# Substitutions in a nanobody designed against a bacterial DUF2283 protein

Target, a bacterial DUF2283 domain-containing protein: MRAKYYQEDDLLVIELVKKAYVEAEKIGSFIVHYDKNKQPVLVEILNASKLLKETSKALPTNLRQSIFSAT

Starting nanobody (VHH): DVQLVESGGGLVQAGGSLGLSCAASGTTSSTNTMGWYRQAPGKQREMVATSTSGGSTIYADSAKGRFTISRDNAKNTVYLQMNSLKPEDTAVYYCNYMFYDSNLRFYRYWGQGTQVTVSS

Structure prediction before any mutation:
């Protein structure tokens, strides 16, 4: 699983598996791409910086510090 | 490499309509996603609408019901029909081309942009 952030449009791309995709679906701020067998292969996260900020608040303080203190 | 040529931008009054087109050329793929993004001054570039080669269409909430994306796969061309335009739709509109290659590497290409200005 690989992830890449694109600053110009605040997009986080997550490769779930290394497969080609043929279809896509938007679920909230997520665009899920599927292969020909309806298996999810790639997720685009729109407005990713907001999502990461909000989800980090749900973490216990020690875990959040451990994750975001390590580069 | 993929080259993208946008056209159709311009000045239009609020409530009006405008059609954009974008042709892709170069090392294109039959399996791809093309779409339209926009960037207003001082703001992040944001998705407006995308269309996969398999026929899926996706719209930002701000575009739903007003904009229609379509494509001609034979011409590698994507279109955006924009209706009921508002001043807040004023932005540079960028064509986007995305695909996975045979080595499963993900590529994103951008056009140079076309200005859309909606006056009140």
């Amino acid at each position: 699983m690989r992830a890449k952030y694109y600053q110009e449009d605040d997009l986080l791309v997550i490769e779930l598996v290394k497969k080609a995709y043929v279809e896509a679906e938007k679920i909230g701020s997520f665009i899920v791409h599927y292969d020909k067998n309806k298996q999810p292969v790639l997720v685009e996260i729109l407005n990713a910086s907001k999502l990461l900020k909000e989800t980090s608040k749900a973490l216990p303080t020690n875990l959040r510090q451990s994750i975001f203190s390590a580069t | 490499d993929v080259q993208l040529v946008e056209s159709g931008g311009g000045l239009v009054q609020a409530g009006g309509s405008l059609g954009l087109s974008c042709a892709a050329s170069g090392t294109t793929s039959s399996t791809n996603t093309m779409g339209w993004y926009r960037q207003a001054p001082g703001k992040q570039r944001e998705m407006v609408a995308t269309s996969t080669s398999g026929g899926s269409t996706i719209y930002a909430d701000s575009a739903k019901g007003r904009f229609t994306i379509s494509r001609d796969n034979a011409k590698n061309t994507v279109y955006l029909q924009m209706n009921s335009l508002k001043p807040e739709d004023t932005a540079v509109y960028y064509c986007n081309y995305m695909f996975y290659d045979s080595n499963l590497r993900f590529y994103r290409y951008w056009g140079q942009g076309t200005q859309v200005t909606v006056s009140s």

The site is built from strands and adjoining loops. It includes the target's acidic stretch around Asp9, a segment running from Lys18 through Tyr21 to Lys26, and the hydrophobic Val13, Ile31, Leu42 and Leu46. The starting binder meets it with its CDR2 and CDR3 loops and several framework residues.

All structures and binding effects described here are computed, not measured. Residues are numbered sequentially along each chain, not by an antibody scheme. Each variant is made from and compared with the best design so far, called the template.

## 1. G54S

What happens when the binder's Gly54, in CDR2, becomes serine?

Prediction: G54S ranks about level with the template. Glycine only grazes target Val22, whereas serine hydrogen-bonds to its backbone. Elsewhere, binder Met98 loses its packing against target Glu44, so gain and loss may cancel. The substitution is not kept.

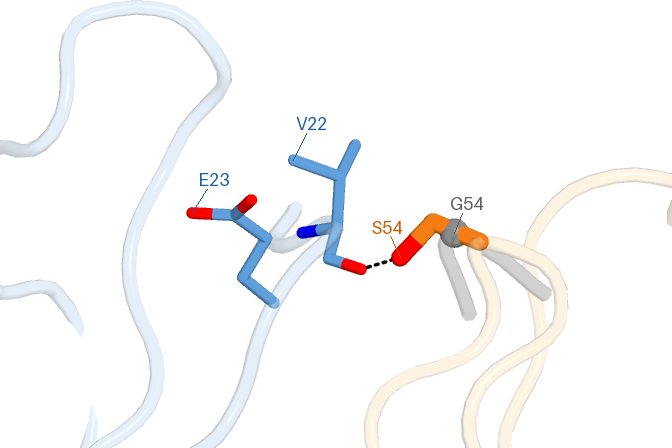
G54S beside target Val22 and Glu23, with the old side chain in gray, the new one in orange and target residues in blue. In every panel, a dashed line is a polar contact in that particular model; the text follows the consensus of the predictions, so the two can differ.

## 2. R108M

How does methionine fare in place of the binder's Arg108, in CDR3?

Prediction: R108M scores below the template. Arginine lies against target Tyr6 and forms a salt bridge with target Asp9. The variant cannot be placed reliably on the target, plausibly because methionine offers a long side chain but no positive charge.

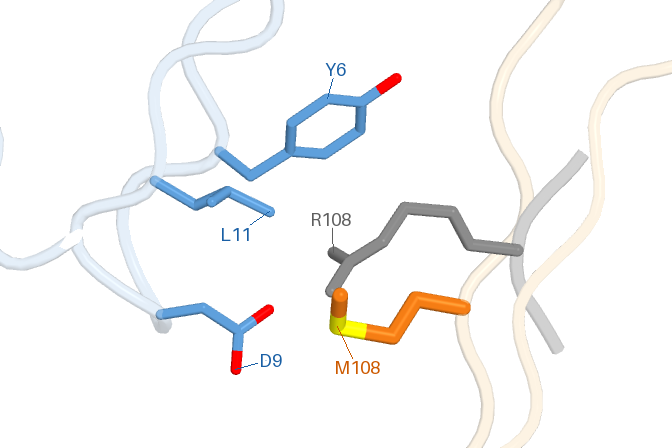
R108M with target Tyr6, Asp9 and Leu11.

## 3. G54W

What follows when the binder's Gly54 becomes tryptophan?

Prediction: G54W is disfavored by the calculation. Glycine sits at the fringe of target Val22, and with tryptophan no dependable complex emerges. Since serine is tolerated, bulk is a likelier cause than a strict need for glycine.

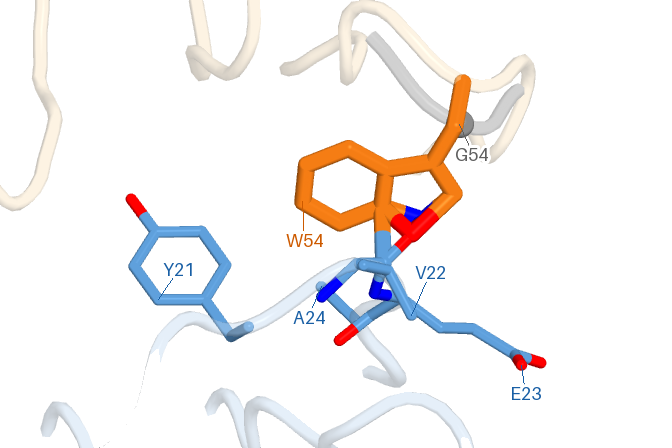
G54W with target Tyr21 through Ala24.

## 4. S56T

What does threonine do in place of the binder's Ser56, in CDR2?

Prediction: S56T scores about the same as the template. Threonine still rests against target Ala24 but lacks serine's hydrogen bond to that backbone. The bond from binder Thr52 to target Val22 also goes, as does the packing of binder Met98 on target Glu44. The contacts do not explain why these losses cost so little. Ser56 stays.

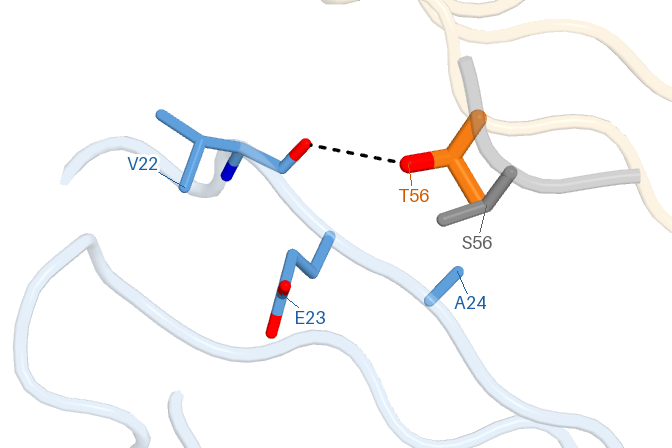
S56T with target Val22, Glu23 and Ala24.

## 5. Y59R/L104I/R108T

How does the binder respond to changing Tyr59 in CDR2 along with Leu104 and Arg108 in CDR3?

Prediction: Y59R/L104I/R108T underperforms the template in silico. In the template, Tyr59 brushes target Lys26, Leu104 leans on target Lys18, and Arg108 pairs with target Asp9. The variant's placement is uncertain. Losing the charge at 108 would fit variant 2, although either of the other substitutions could contribute.

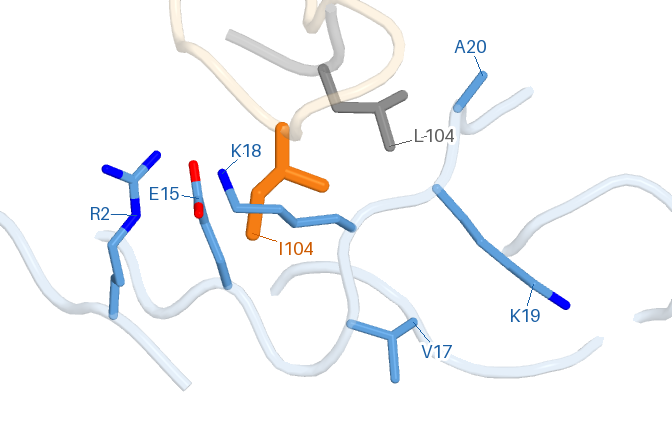
L104I, with the variant laid onto the template's pose, near target Glu15, Lys18, Lys19 and Ala20.

## 6. I58E

What is the effect of glutamate in place of the binder's Ile58, in CDR2?

Prediction: I58E ranks worse than the template. Isoleucine nestles among target Ala24, Glu25, Lys26 and Ile31, while the variant finds no well-defined position. A carboxylate is probably costly to shield from water here, even with a lysine nearby.

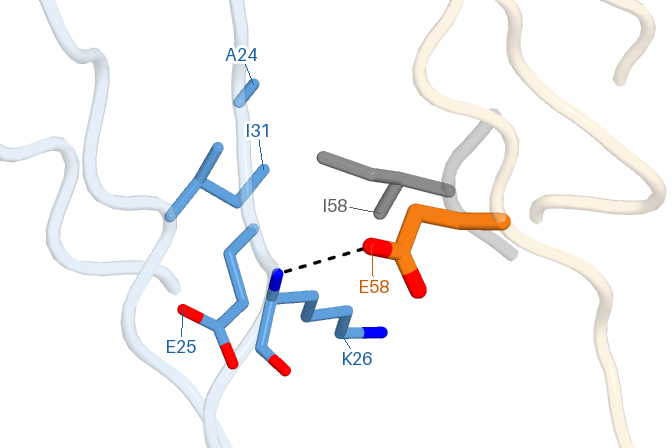
I58E with target Ala24, Glu25, Lys26 and Ile31.

## 7. I58R

What if the binder's Ile58 becomes arginine instead?

Prediction: I58R also scores below the template. No trustworthy arrangement replaces isoleucine's fit against target Ala24 through Lys26 and Ile31. With both charges disfavored, this spot seems to prefer a nonpolar side chain, and arginine's length may add crowding.

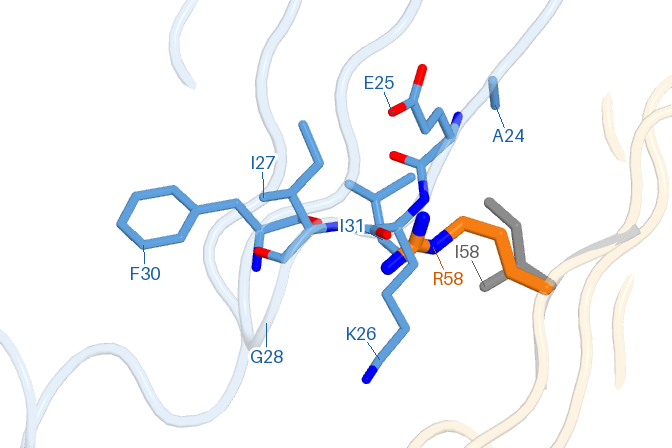
I58R, laid onto the template's pose, with target Ala24 through Gly28, Phe30 and Ile31.

## 8. Y100L/L104N/R108W

What comes of replacing Tyr100, Leu104 and Arg108 together in the binder's CDR3?

Prediction: The calculation disfavors Y100L/L104N/R108W. In the template, Tyr100 hydrogen-bonds to target Glu15 and packs against it, Tyr21 and Leu42. Leu104 meets target Lys18, and Arg108 meets target Tyr6 and Asp9. The new complex is too uncertain to read. Tryptophan cannot supply arginine's salt bridge, but no single substitution can be blamed.

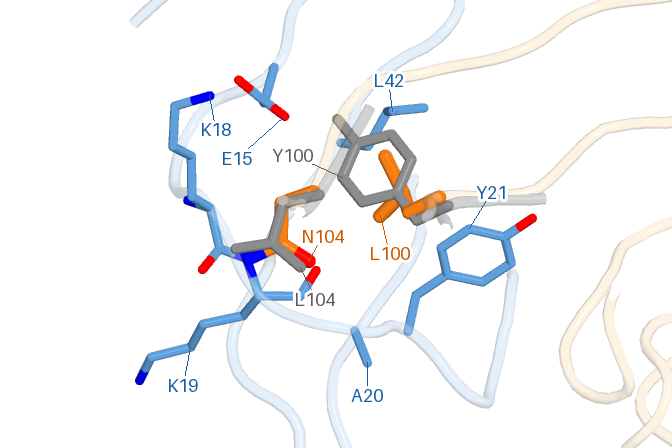
Y100L/L104N with target Glu15, Lys18 through Tyr21, and Leu42.

## 9. S56K

How does lysine compare with serine at binder position 56?

Prediction: S56K leaves the ranking essentially unchanged. Like threonine, lysine keeps contact with target Ala24 and gives up the hydrogen bond to its backbone. That bond appears dispensable in this template, but lysine brings no evident gain and is not adopted.

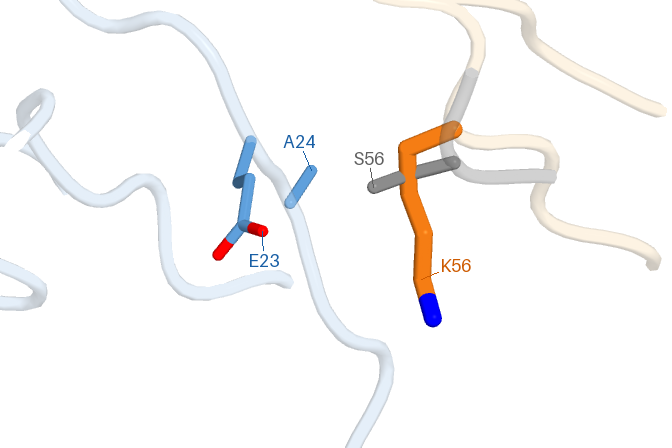
S56K with target Glu23 and Ala24.

## 10. T31D/I58L/Y100I

What results from a substitution in each of the binder's CDRs, at Thr31, Ile58 and Tyr100?

Prediction: T31D/I58L/Y100I ranks worse than the template. Thr31 only skims target Tyr21 and Val22, whereas Ile58 packs near target Ile31 and Tyr100 bonds to target Glu15. The variant yields no reliable binding geometry, so the new charge, the shifted branching and the missing aromatic ring cannot be weighed separately.

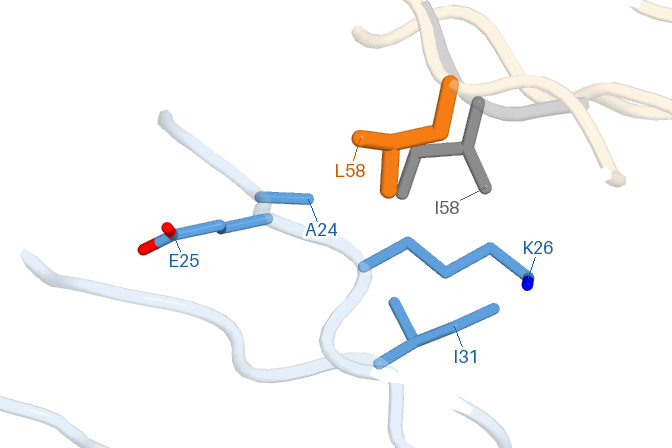
I58L with target Ala24, Glu25, Lys26 and Ile31.

## 11. T33I

What happens when the binder's Thr33, in CDR1, becomes isoleucine?

Prediction: T33I performs about as well as the template in silico. Threonine hardly reaches target Tyr21 and His33, while isoleucine packs against both. Binder Met98 loses contact with target Glu44, which may offset the added nonpolar packing. Thr33 stays.

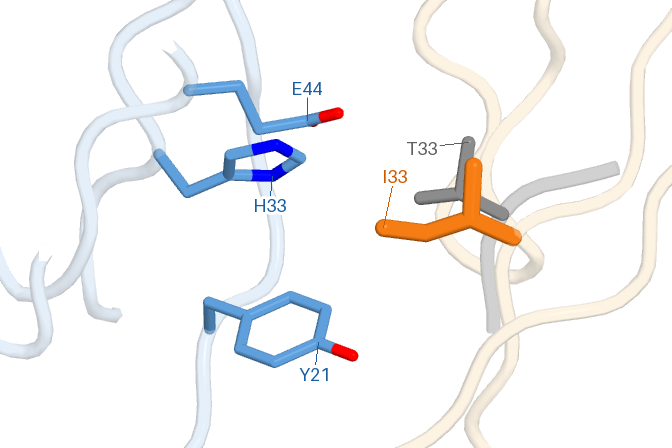
T33I with target Tyr21, His33 and Glu44.

## 12. Y100L

How does leucine fare in place of the binder's Tyr100 when it is the only change?

Prediction: Y100L scores above the template. Leucine keeps the packing against target Tyr21 but gives up the contacts with target Glu15 and Leu42, hydrogen bond included. The contacts alone do not explain the gain, though a smaller nonpolar side chain may settle more easily beside Tyr21. The result suggests that variant 8 suffers from its other substitutions or from the combination. Y100L joins the template.

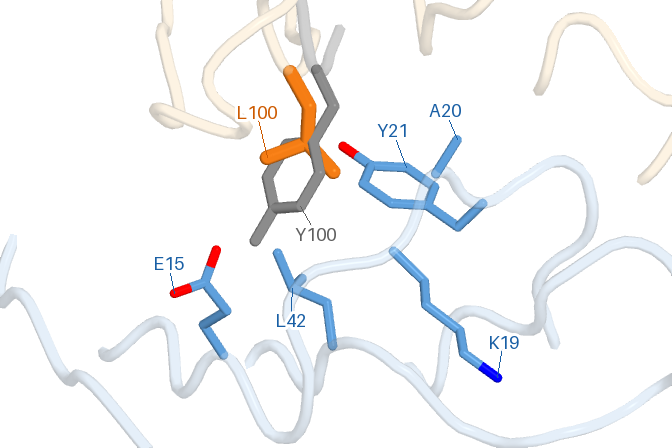
Y100L with target Glu15, Lys19, Ala20, Tyr21 and Leu42.

## 13. T52M/I58Y/F106M

What is the effect of changing the binder's Thr52 and Ile58 in CDR2 along with Phe106 in CDR3?

Prediction: T52M/I58Y/F106M ranks far worse than the template. There, Thr52 hydrogen-bonds to the backbone of target Val22, Ile58 sits against target Ile31 and its neighbors, and Phe106 covers target Tyr6, Val13 and Leu42. The variant has no convincing fit to the target. Methionine lacks threonine's hydroxyl and tyrosine may crowd position 58, but neither explanation is tested alone.

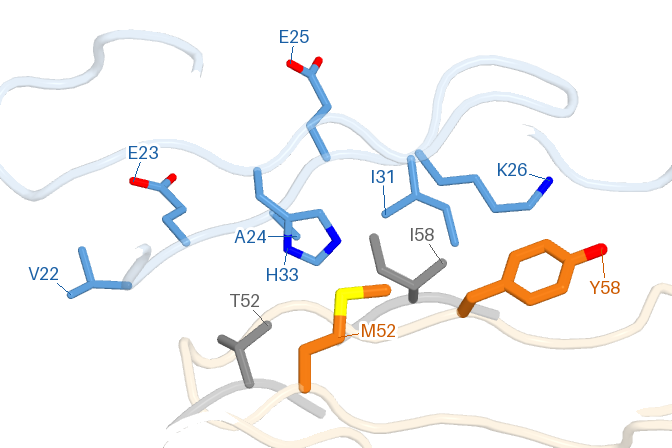
T52M/I58Y with target Val22 through Lys26, Ile31 and His33.

## 14. I58V

What follows when the binder's Ile58 becomes valine?

Prediction: I58V outperforms the template in silico by a wide margin. Valine, one carbon smaller, touches the same target residues: Ala24, Glu25, Lys26 and Ile31. The new contacts appear in CDR1, where binder Thr31 packs against target Ala20 and Tyr21, and binder Thr33 makes a backbone hydrogen bond to Tyr21. The smaller branched side chain may let the nanobody sit closer along this segment. I58V is carried forward with Y100L.

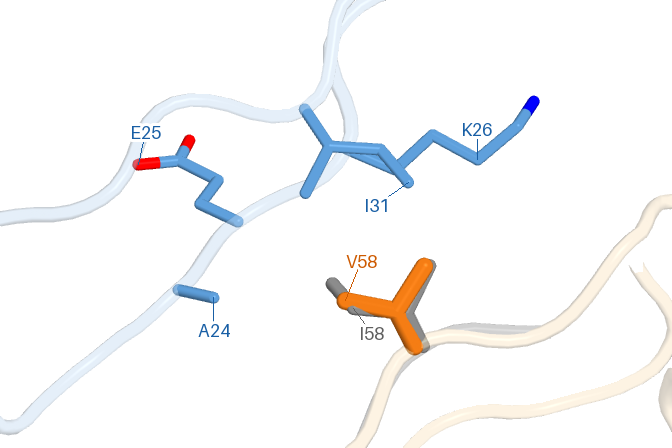
I58V with target Ala24, Glu25, Lys26 and Ile31.

## 15. T52S/G54A/Y59R

How does the binder respond to substitutions at Thr52, Gly54 and Tyr59, all in CDR2?

Prediction: T52S/G54A/Y59R scores far below the template. Ser52 loses threonine's packing on target Tyr21 and its hydrogen bond to target Val22. Ala54 gains contact with Val22, while Arg59, like tyrosine, scarcely meets target Lys26. The CDR1 contacts gained in variant 14 disappear. Threonine's methyl group may help position the loop, or alanine may displace it; this variant cannot separate the effects.

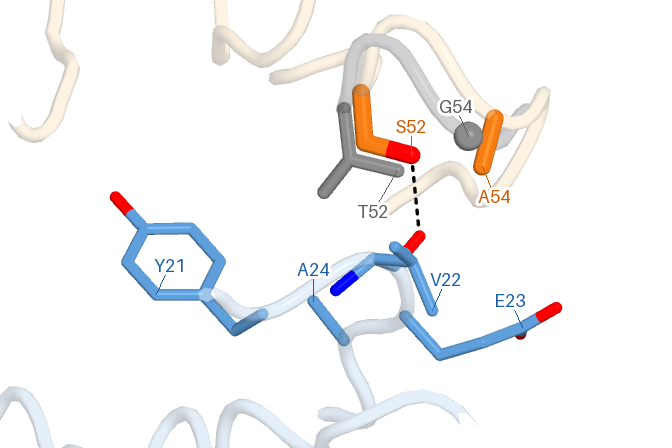
T52S/G54A with target Tyr21 through Ala24.

## 16. F99L/R105D/F106L

What comes of replacing Phe99, Arg105 and Phe106 in the binder's CDR3?

Prediction: F99L/R105D/F106L is favored by the calculation. Position 99 has no lasting target contact before or after. Arg105 has none either, but Asp105 forms a salt bridge with target Lys18. Leu106 only grazes target Tyr6, Val13 and Leu42, which phenylalanine covers.

Binder Leu104 adds a backbone hydrogen bond to target Lys18 and packing on target Ala20, and binder Asp61 regains the salt bridge to target Lys26 seen in the starting design. Better charge matching may outweigh the looser packing at 106, but the credit belongs to the set. All three substitutions enter the template.

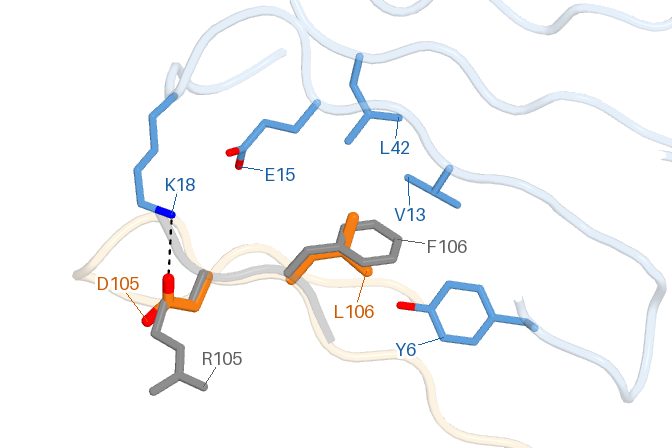
R105D/F106L with target Tyr6, Val13, Glu15, Lys18 and Leu42.

## 17. S56Q

What does glutamine do in place of the binder's Ser56?

Prediction: S56Q is strongly disfavored by the calculation. Serine now packs against target Glu23 and Ala24 and bonds to the Ala24 backbone, whereas glutamine keeps only the Glu23 contact. Binder Leu106 gains packing on target Leu42, but binder Thr31 leaves target Ala20, Thr33 loses its backbone hydrogen bond to target Tyr21, and Thr52 loses its bond to target Val22.

Threonine and lysine are tolerated here in the starting design, so size alone is an unlikely explanation. The present arrangement may depend more on serine, which is retained.

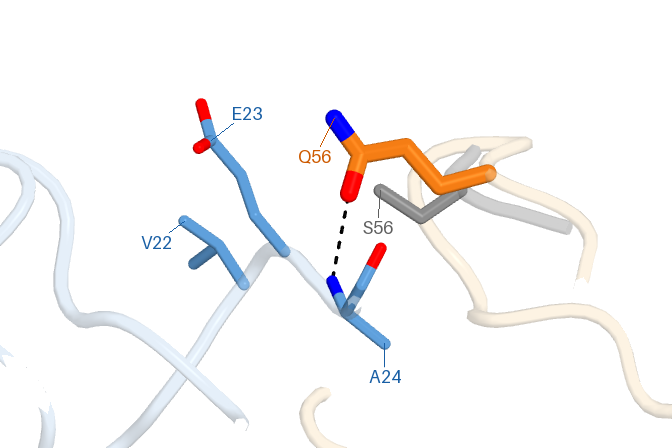
S56Q with target Val22, Glu23 and Ala24.

## The final design and what the target favors

The best design is variant 16, which carries I58V/F99L/Y100L/R105D/F106L. It ranks far better than the starting nanobody, and its interface is predicted with confidence.

Final sequence: DVQLVESGGGLVQAGGSLGLSCAASGTTSSTNTMGWYRQAPGKQREMVATSTSGGSTVYADSAKGRFTISRDNAKNTVYLQMNSLKPEDTAVYYCNYMLLDSNLDLYRYWGQGTQVTVSS

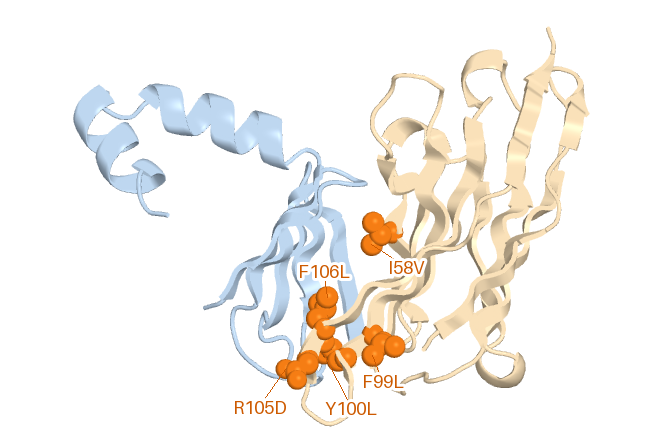
The whole final complex, with the target in pale blue, the binder in pale orange and the side chains that differ from the start as orange spheres.

The predictions favor a binder that follows the target closely from Ala20 to Lys26. Binder Thr31, Thr33, Thr52, Met98 and Leu100 gather around target Tyr21, with leucine preferred to tyrosine at 100. Small hydroxyl-bearing residues, binder Thr52 and Ser56, bond to the target backbone at Val22 and Ala24. Binder position 58 does best with compact, nonpolar valine, and framework Met47 packs on target Lys26 and Leu46.

Around this center, the favored design pairs opposite charges: binder Arg108 with target Asp9, Asp61 with target Lys26, and Asp105, tested only in combination, with target Lys18. The binder's framework residues Tyr37, Gln44, Arg45 and Trp110 also surround Asp9.

The predictions argue against charge at 58, tryptophan at 54, replacing Arg108 and, in the final design, glutamine at 56. They also suggest judging a substitution by the whole interface, since an added local contact can bring no gain, while large shifts in ranking accompany CDR2 changes that make or break contacts in CDR1.